# Side-chain substitutions in a minibinder against 3-isopropylmalate dehydratase small subunit

The binder covered a mostly helical surface of the 3-isopropylmalate dehydratase small subunit, where aromatic and aliphatic side chains lay among charged and polar ones. The binder, 78 residues long, met this surface with its first and third helices. All structures and effects described here were computed, and none was confirmed by experiment.

Target sequence: MPKVHVFGRDHINTDEIIPARHLTTDVEAELAKFAMEDYDKDFVRRVESGDIVVAGADFGCGSSREHAVWALRGAGVGAVIAPNFARIFYRNAINNGFLALECERVTQAFQDGDEADLDLQGGTITNKRTGEALTFVPVPQFALDVQKAGGWLEYMREQEQRNALQEAGA

Starting binder sequence: SPFEEFQKLLKEFFDLVLDVEEGKGGEEKIKKAKEILDEIEEEFKDHLSNPDMRKLLNAAQRLHRRVVKKYRKKKKKQ

Backbone model:
């Protein structure tokens, strides 16, 4: 069951998500070691694969660096849920197959360490401690397909492979 | 590098498709997406004869046709 990490401040920026001093590499596994370092330097020691980050409004503001998404994905974060996101961070998330889900009141509904049930198809996140369910903005199937592939480029490569198999099977 | 520029343009194409699929744009974004694909075909035909790049461009062209068909079908129902 994924656990929730609550970063309740609005306007958490890309320098807080991945500090500029670590941008000497594009290697996701190296960036992951420093995810959220300038907001909560102990985060990478607590996070487990599939865990959820719950954050305040305008998450991912500041520079347009794609490294912020890579760092969070590499650390094992399964989704970030916030009232809204900086436009470029949201676009980078989708393009990299990383879930950025828009949900009102999410920082008020969860405490750090709560277990959550994330239902992507039903469009809900449920707090297992309280039983409260919140509805997030539905994710279009196309975006879910891109996430499943691991990003836009992986999605495109899979489309060509699928077509080749269908033609051979026919 | 040529491959980095190819990917940058292809990502711009994909961003337009994503907007159309999310209901955040229509005919103008569909046309711009096609223009980017045409630009890629012309700009990179002599730089890279890489089969991987050709396959990606072909996949993008197929995706564009699918998105156009879906958009026009949805518009007729309105």
């Amino acid at each position: 069951m994924p656990k929730v990490h609550v970063f309740g401040r609005d306007h958490i920026n890309t320098d807080e998500i991945i500090p500029a001093r670590h941008l000497t590499t594009d290697v996701e596994a190296e960036l992951a070691k420093f995810a959220m370092e300038d907001y909560d330097k102990d985060f990478v020691r607590r996070v487990e694969s599939g865990d959820i980050v719950v954050a305040g409004a305008d998450f991912g503001c500041g520079s347009s660096r794609e490294h912020a998404v890579w760092a969070l994905r590499g650390a094992g974060v399964g989704a970030v849920i916030a009232p809204n996101f900086a436009r470029i961070f949201y676009r980078n998330a989708i393009n990299n197959g990383f879930l950025a889900l828009e949900c009102e009141r999410v920082t008020q509904a969860f405490q750090d360490g709560d277990e959550a049930d994330l239902d992507l198809q039903g469009g809900t996140i449920t707090n297992k401690r309280t039983g409260e369910a919140l509805t997030f903005v539905p994710v279009p199937q196309f975006a879910l397909d891109v996430q499943k592939a691991g990003g836009w480029l992986e999605y495109m490569r899979e489309q060509e492979q699928r077509n080749a198999l269908q033609e051979a099977g026919a | 590098s040529p491959f980095e520029e190819f990917q940058k343009l292809l990502k711009e194409f994909f961003d337009l498709v994503l907007d159309v699929e999310e209901g955040k744009g229509g005919e103008e974004k569909i046309k711009k997406a096609k223009e980017i694909l045409d630009e890629i075909e012309e700009e990179f035909k002599d730089h890279l004869s890489n089969p991987d790049m050709r396959k990606l461009l072909n996949a993008a062209q197929r995706l564009h046709r699918r998105v156009v068909k879906k958009y026009r079908k949805k518009k007729k129902k309105q």

Each step altered the reference, meaning the best design up to that point, and was compared with it. The starting binder was the first reference.

## Step 1: Phe14 to Tyr

Changing Phe14 to Tyr, in the binder's first helix, was predicted to weaken binding greatly. The phenylalanine had nestled among target Phe142, Val146, Trp152, Tyr155 and Met156, whereas the variant could not be placed reliably on the target. The added hydroxyl probably lacked room or a hydrogen-bonding partner in this largely nonpolar pocket.

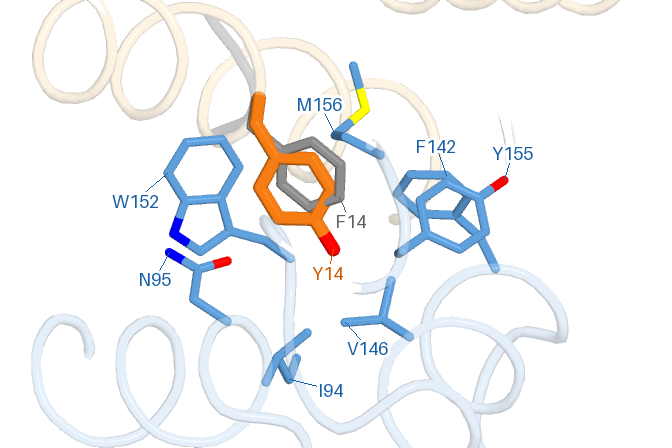
Phe14 to Tyr near target Phe142, Val146, Trp152, Tyr155 and Met156, with the old side chain in gray, the new one in orange and target residues in blue. Each close-up shows one of several predicted models, with close polar atoms joined by dashes; a bond that most other predictions lack is treated as absent in the text.

## Step 2: Leu10 to Phe

The substitution of Leu10 to Phe was strongly disfavored by the calculation. Leu10, one turn before Phe14, had rested against target Trp152, and no dependable complex emerged with phenylalanine there. Although both side chains are hydrophobic, the larger, rigid ring may have crowded the tryptophan.

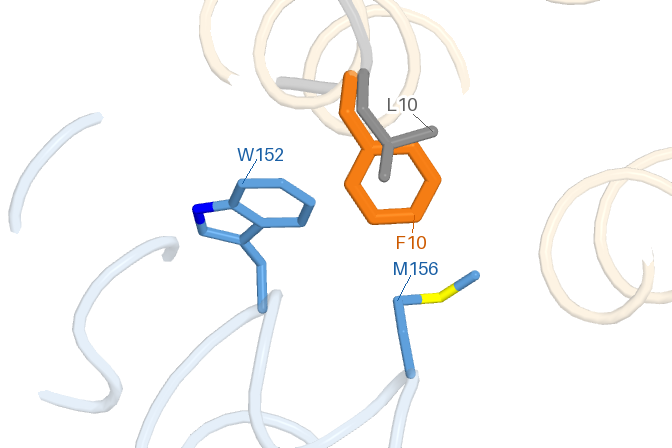
Leu10 to Phe beside target Trp152 and Met156, with the variant overlaid on the reference pose.

## Step 3: Phe14 to Tyr, Ala59 to Tyr and Arg62 to Asp

With Phe14 to Tyr, Ala59 to Tyr and Arg62 to Asp combined, the modelled interaction became much weaker. On the third helix, Ala59 had lain against target Glu160, and Arg62 had hydrogen-bonded to target Asn163. The variant's position was uncertain. Tyr14 had been costly enough alone to account for this, so little could be learned about the other two substitutions.

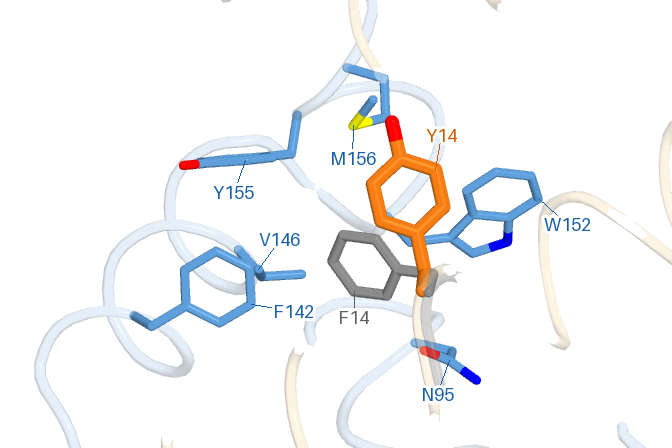
Phe14 to Tyr among target Phe142, Trp152, Tyr155 and Met156, superimposed on the reference pose.

## Step 4: Phe14 to Leu

Predicted binding was sharply reduced by Phe14 to Leu. No convincing arrangement replaced the one in which the ring had reached from target Phe142 to Trp152. Leucine preserved the nonpolar character but is smaller and not flat, so it probably left this aromatic-rich pocket underfilled.

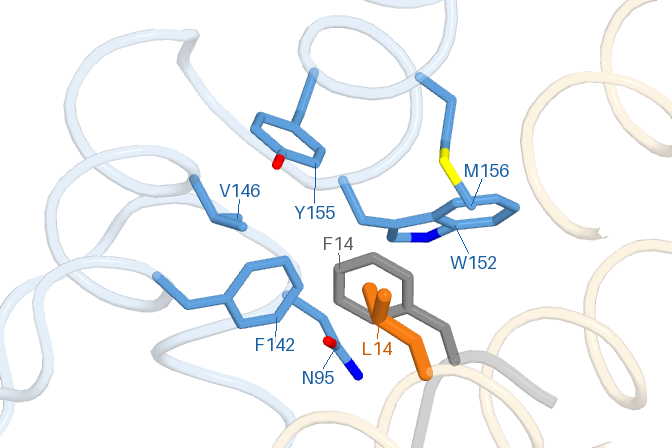
Phe14 to Leu with target Phe142, Val146, Trp152, Tyr155 and Met156.

## Step 5: Asp15 to Gln

Asp15 to Gln, on the first helix, was predicted to weaken binding substantially. The aspartate had formed a salt bridge with target Arg91 and a hydrogen bond with target Asn95, while the variant had no well-defined binding mode. Glutamine is both neutral and longer, and its extra reach may have put the polar group out of register with these partners.

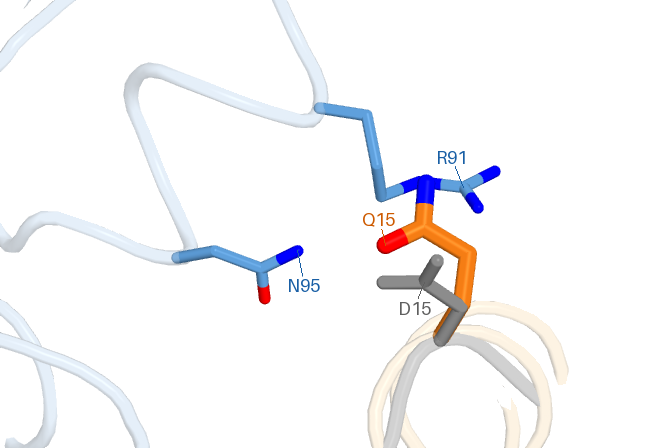
Asp15 to Gln near target Arg91 and Asn95, overlaid on the reference pose.

## Step 6: Glu22 to Asp

The calculation heavily disfavored Glu22 to Asp. Glu22, toward the end of the first helix, had only grazed target Tyr90 and Pro140, and the shorter acid left the complex poorly defined. Such light contacts did not explain so large an effect.

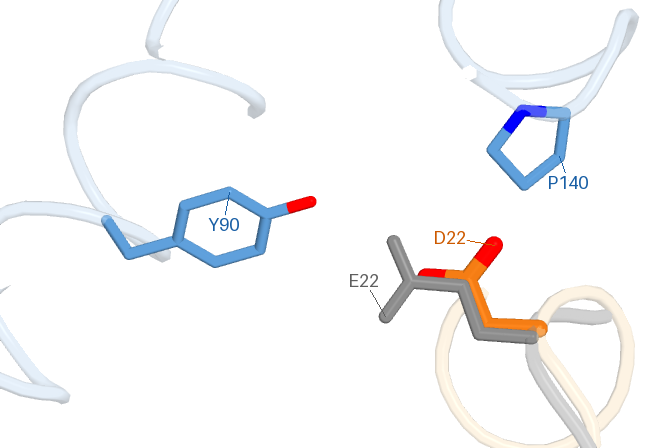
Glu22 to Asp near target Tyr90 and Pro140, superimposed on the reference pose.

## Step 7: Phe14 to Ile

The modelled interaction became far weaker with Phe14 to Ile. The packing against target Phe142, Trp152 and their neighbors again gave way to an uncertain placement. Isoleucine branches near the backbone and lacks the ring's reach. Together with the tyrosine and leucine results, this suggested a pocket closely matched to phenylalanine in shape as well as polarity.

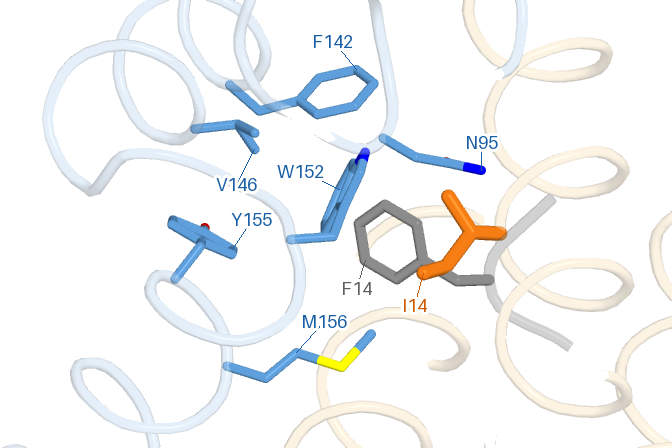
Phe14 to Ile surrounded by target Phe142, Val146, Trp152, Tyr155 and Met156.

## Step 8: Arg66 to Ala

Arg66 to Ala, on the third helix, markedly reduced predicted binding. The arginine had hydrogen-bonded to target Tyr155, and the variant was not docked with any certainty. A methyl group can neither span that gap nor donate a hydrogen bond, so the substitution plausibly removed a polar anchor beside the hydrophobic patch.

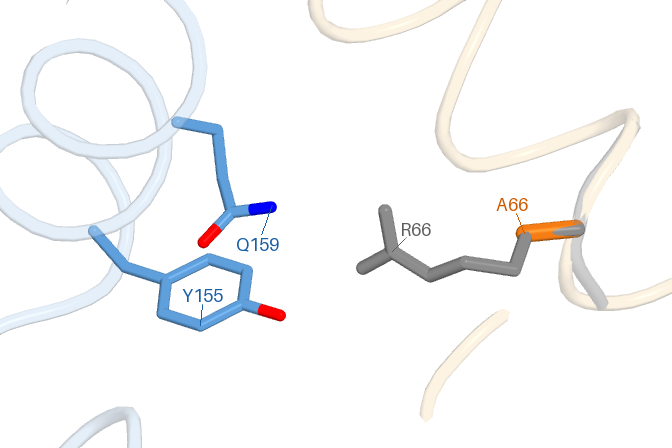
Arg66 to Ala near target Tyr155 and Gln159, overlaid on the reference pose.

## Step 9: Asp15 to Pro

Asp15 to Pro was disfavored by the calculation, though less severely than the glutamine substitution. No reliable complex was obtained. Proline could not reproduce the aspartate's polar bonds to target Arg91 and Asn95, and its lack of a backbone amide hydrogen may also have distorted the first helix next to Phe14.

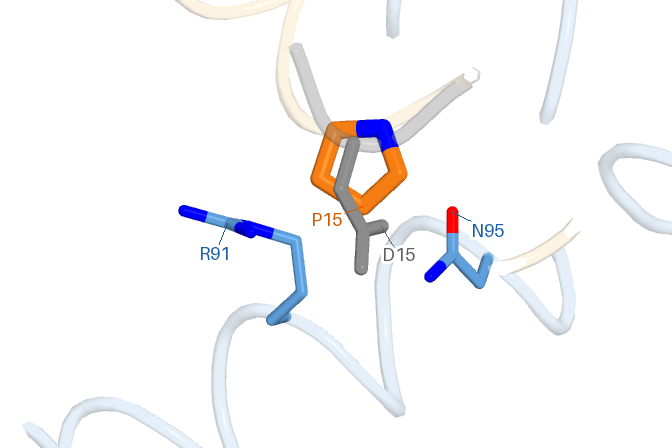
Asp15 to Pro beside target Arg91 and Asn95, superimposed on the reference pose.

## Step 10: Leu63 to Ala

Shortening Leu63 to Ala was predicted to weaken binding considerably. From the third helix, the leucine had leaned on target Phe142, which binder Phe14, Val17, Leu18 and Glu21 also touched. The variant found no settled position, perhaps because alanine left a gap in the enclosure around that ring.

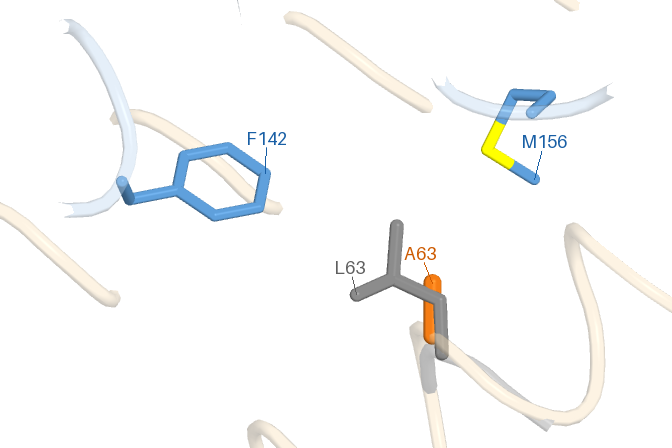
Leu63 to Ala near target Phe142 and Met156, overlaid on the reference pose.

## Step 11: Lys11 to Gln, Leu56 to Asn and Arg62 to Glu

Together, Lys11 to Gln, Leu56 to Asn and Arg62 to Glu made the modelled interaction much weaker. Binder Lys11 had paired with target Glu66, Leu56 had packed against target Leu153, Met156 and Arg157, and Arg62 had bonded to target Asn163. The variant could not be positioned reliably. The lost ion pair, the polar amide on a largely nonpolar surface and the charge reversal were all possible causes, and none was isolated.

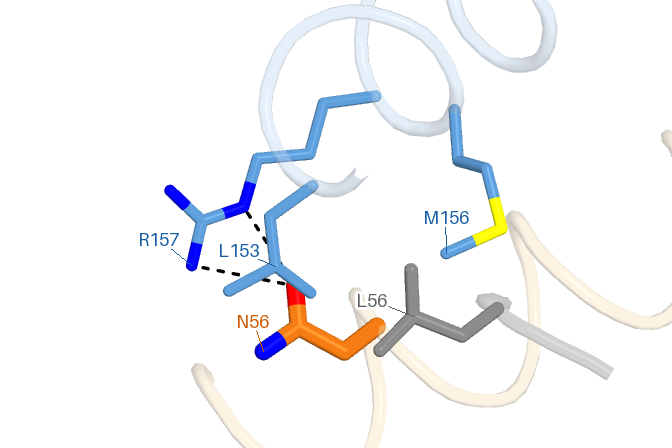
Leu56 to Asn with target Leu153, Met156 and Arg157.

## Step 12: Glu21 to Gln, Leu56 to Phe and Leu63 to His

Predicted binding fell steeply with Glu21 to Gln, Leu56 to Phe and Leu63 to His. Glu21 and Leu63 had both bordered target Phe142, and Leu56 had covered target Leu153 and Met156. No trustworthy arrangement resulted. Rings in place of two leucines, one of them polar, may have disrupted the packing, but the individual effects could not be separated.

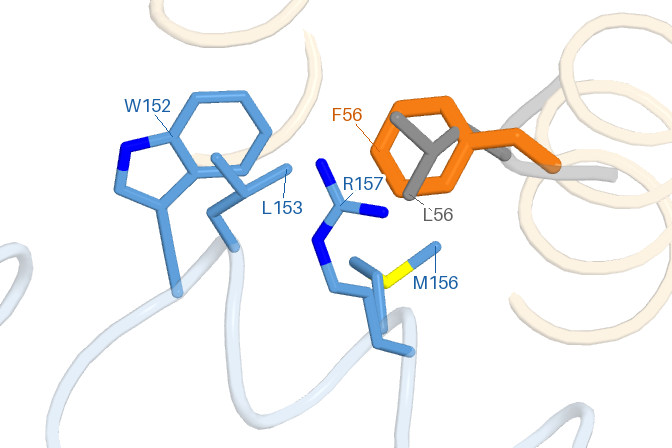
Leu56 to Phe near target Trp152, Leu153, Met156 and Arg157, superimposed on the reference pose.

## Step 13: Lys55 to Asn

Lys55 to Asn, on the third helix, was predicted to strengthen binding, and the variant became the reference. Both side chains packed against target Glu160, so the contacts did not account for the gain. The lysine had formed no salt bridge there, and its positive charge appeared dispensable despite the acidic neighbor.

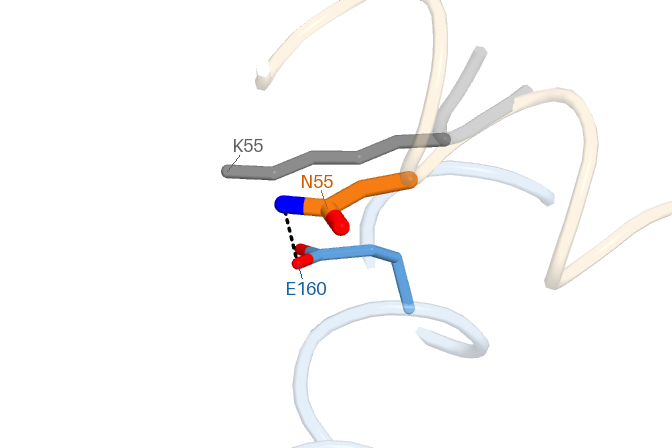
Lys55 to Asn beside target Glu160.

## Step 14: Gln7 to Asp, Glu22 to Asp and Leu56 to Tyr

The combination of Gln7 to Asp, Glu22 to Asp and Leu56 to Tyr was strongly disfavored by the calculation. Gln7 had brushed target Trp152 and Leu153, Glu22 had skirted the area around target Tyr90, and Leu56 had retained its packing. The variant's placement was unresolved. Asp22 had already been damaging alone in the starting binder, so neither Asp7 nor Tyr56 could be blamed specifically.

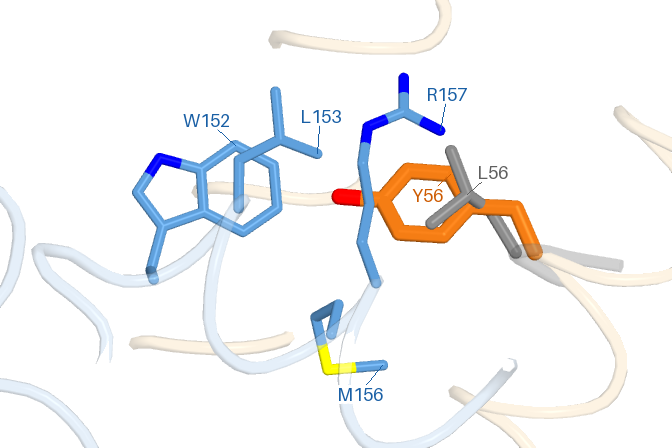
Leu56 to Tyr near target Trp152, Leu153, Met156 and Arg157, overlaid on the reference pose.

## Step 15: Phe13 to Trp

Predicted binding was greatly improved by Phe13 to Trp, which was carried forward into a new reference. The phenylalanine, on the first helix, had made no consistent contact with the target, whereas the tryptophan packed against target Met156. The larger indole probably extended the hydrophobic cover over the methionine, which Phe14 also touched. The gain came even though binder Leu56 lost its packing against target Leu153 and Arg157.

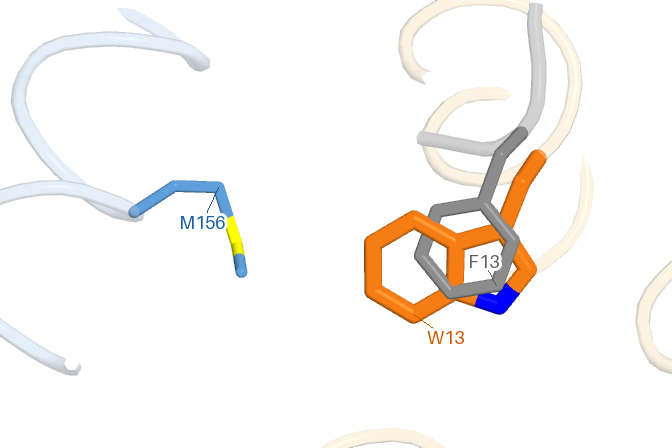
Phe13 to Trp next to target Met156.

## Step 16: Asp52 to Glu

Asp52 to Glu left predicted binding essentially unchanged and was not retained. In the reference, this third-helix aspartate only just reached target Arg157 and Glu160, while the longer glutamate formed a salt bridge with Arg157. Binder Leu56 regained target Leu153 and binder Arg62 bonded to target Gln166, but binder Asp15 lost its salt bridge with target Arg91. These changes may have offset one another.

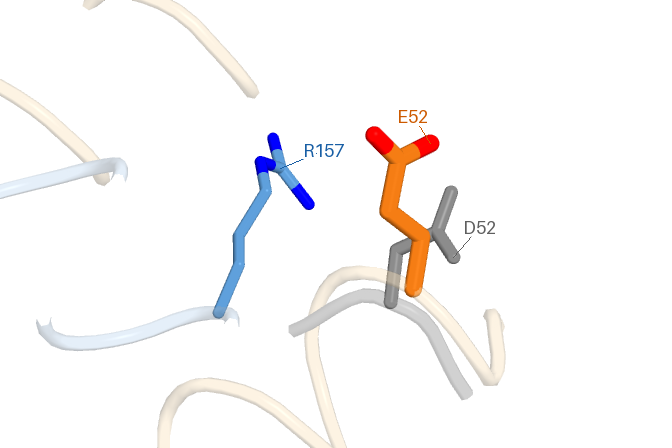
Asp52 to Glu beside target Arg157.

## Step 17: Asn58 to Arg

With Asn58 to Arg, the modelled interaction stayed about the same, and the reference was kept. The asparagine, on the third helix, had no regular target partner, and the arginine made only glancing contact with target Asn163 and Glu167. Binder Arg62 again gained a hydrogen bond to target Gln166. Position 58 was probably too peripheral for the added charge to matter.

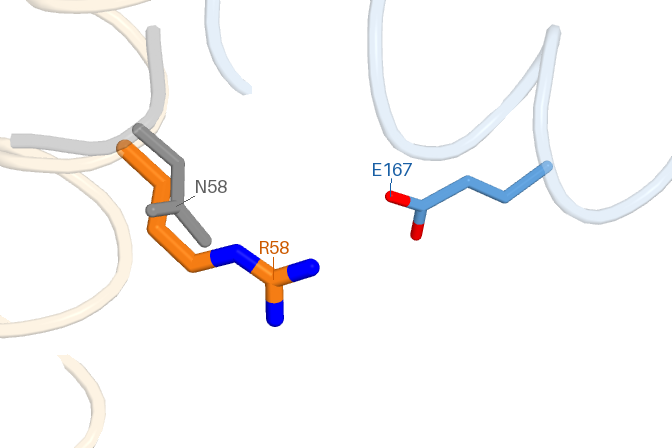
Asn58 to Arg near target Glu167.

## Step 18: Gln7 to Lys, Asp15 to Asn and Glu22 to Leu

Gln7 to Lys, Asp15 to Asn and Glu22 to Leu were together favored by the calculation, and all three were adopted. Lys7, like the glutamine, only brushed target Trp152 and Leu153. Asn15 gave up the salt bridge and backbone hydrogen bond to target Arg91, but still packed against it and bonded to target Asn95. In this reference Glu22 had paired with Arg91 and touched target Pro140, whereas Leu22 packed against target Tyr90, Ile94 and Pro140.

Elsewhere, binder Leu56 regained target Arg157 and binder Arg62 bonded to target Gln166. Binder Asp19 lost its salt bridge with Arg91, and binder Leu63 lost contact with target Met156. New nonpolar packing may have outweighed the ion pairs, although no substitution could be credited alone. The tolerance of asparagine suggested that side-chain length mattered more than charge at position 15.

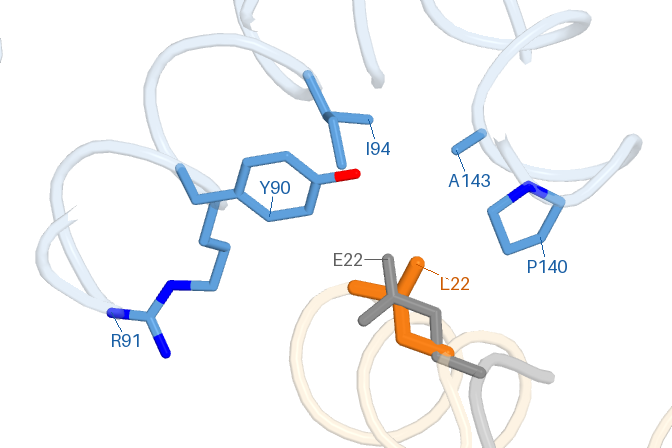
Glu22 to Leu among target Tyr90, Arg91, Ile94, Pro140 and Ala143.

## The resulting design

The design from step 18 was the best overall, with a confidently modelled interface and predicted binding far stronger than at the start. It carried Gln7 to Lys, Phe13 to Trp, Asp15 to Asn, Glu22 to Leu and Lys55 to Asn.

Final binder sequence: SPFEEFKKLLKEWFNLVLDVELGKGGEEKIKKAKEILDEIEEEFKDHLSNPDMRNLLNAAQRLHRRVVKKYRKKKKKQ

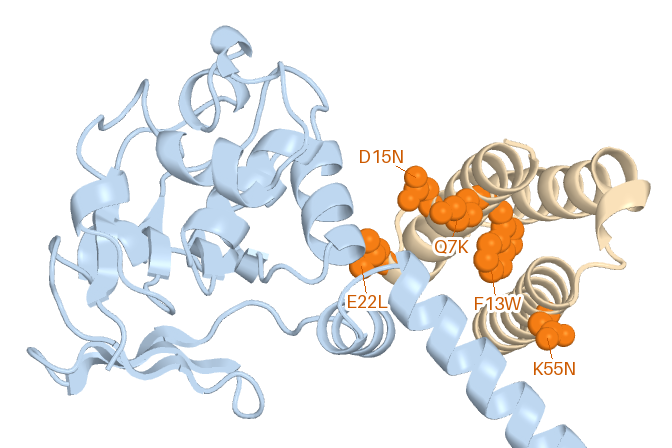
The whole final complex, with the target in pale blue, the binder in pale orange and side chains that differ from the start as orange spheres.

## What the predictions favored against this target

The predictions favored close hydrophobic packing around target Phe142, Trp152 and Met156. On the binder, this meant phenylalanine at position 14, leucines at 10 and 63, and tryptophan at 13, which brought the largest predicted gain. Binder Leu18 and Leu22 extended the cover to target Ile94, although Leu22 was tested only in combination. Binder Leu56 also lay on Met156, and its replacements appeared only in disfavored combinations.

Around this core, the calculation favored a short polar side chain at binder position 15, bonding to target Asn95, and asparagine over lysine at 55. It also favored keeping the long hydrogen-bond donor Arg66, whose target partner shifted from Tyr155 to Gln159 in the final model. Binder Lys11 and Arg62 kept their polar links to target Glu66 and Asn163, but neither was varied alone.

The predictions argued against tyrosine, leucine or isoleucine at binder position 14, phenylalanine at 10, glutamine or proline at 15, aspartate at 22, and alanine at 63 or 66. Longer charged side chains at 52 and 58 offered no computed advantage.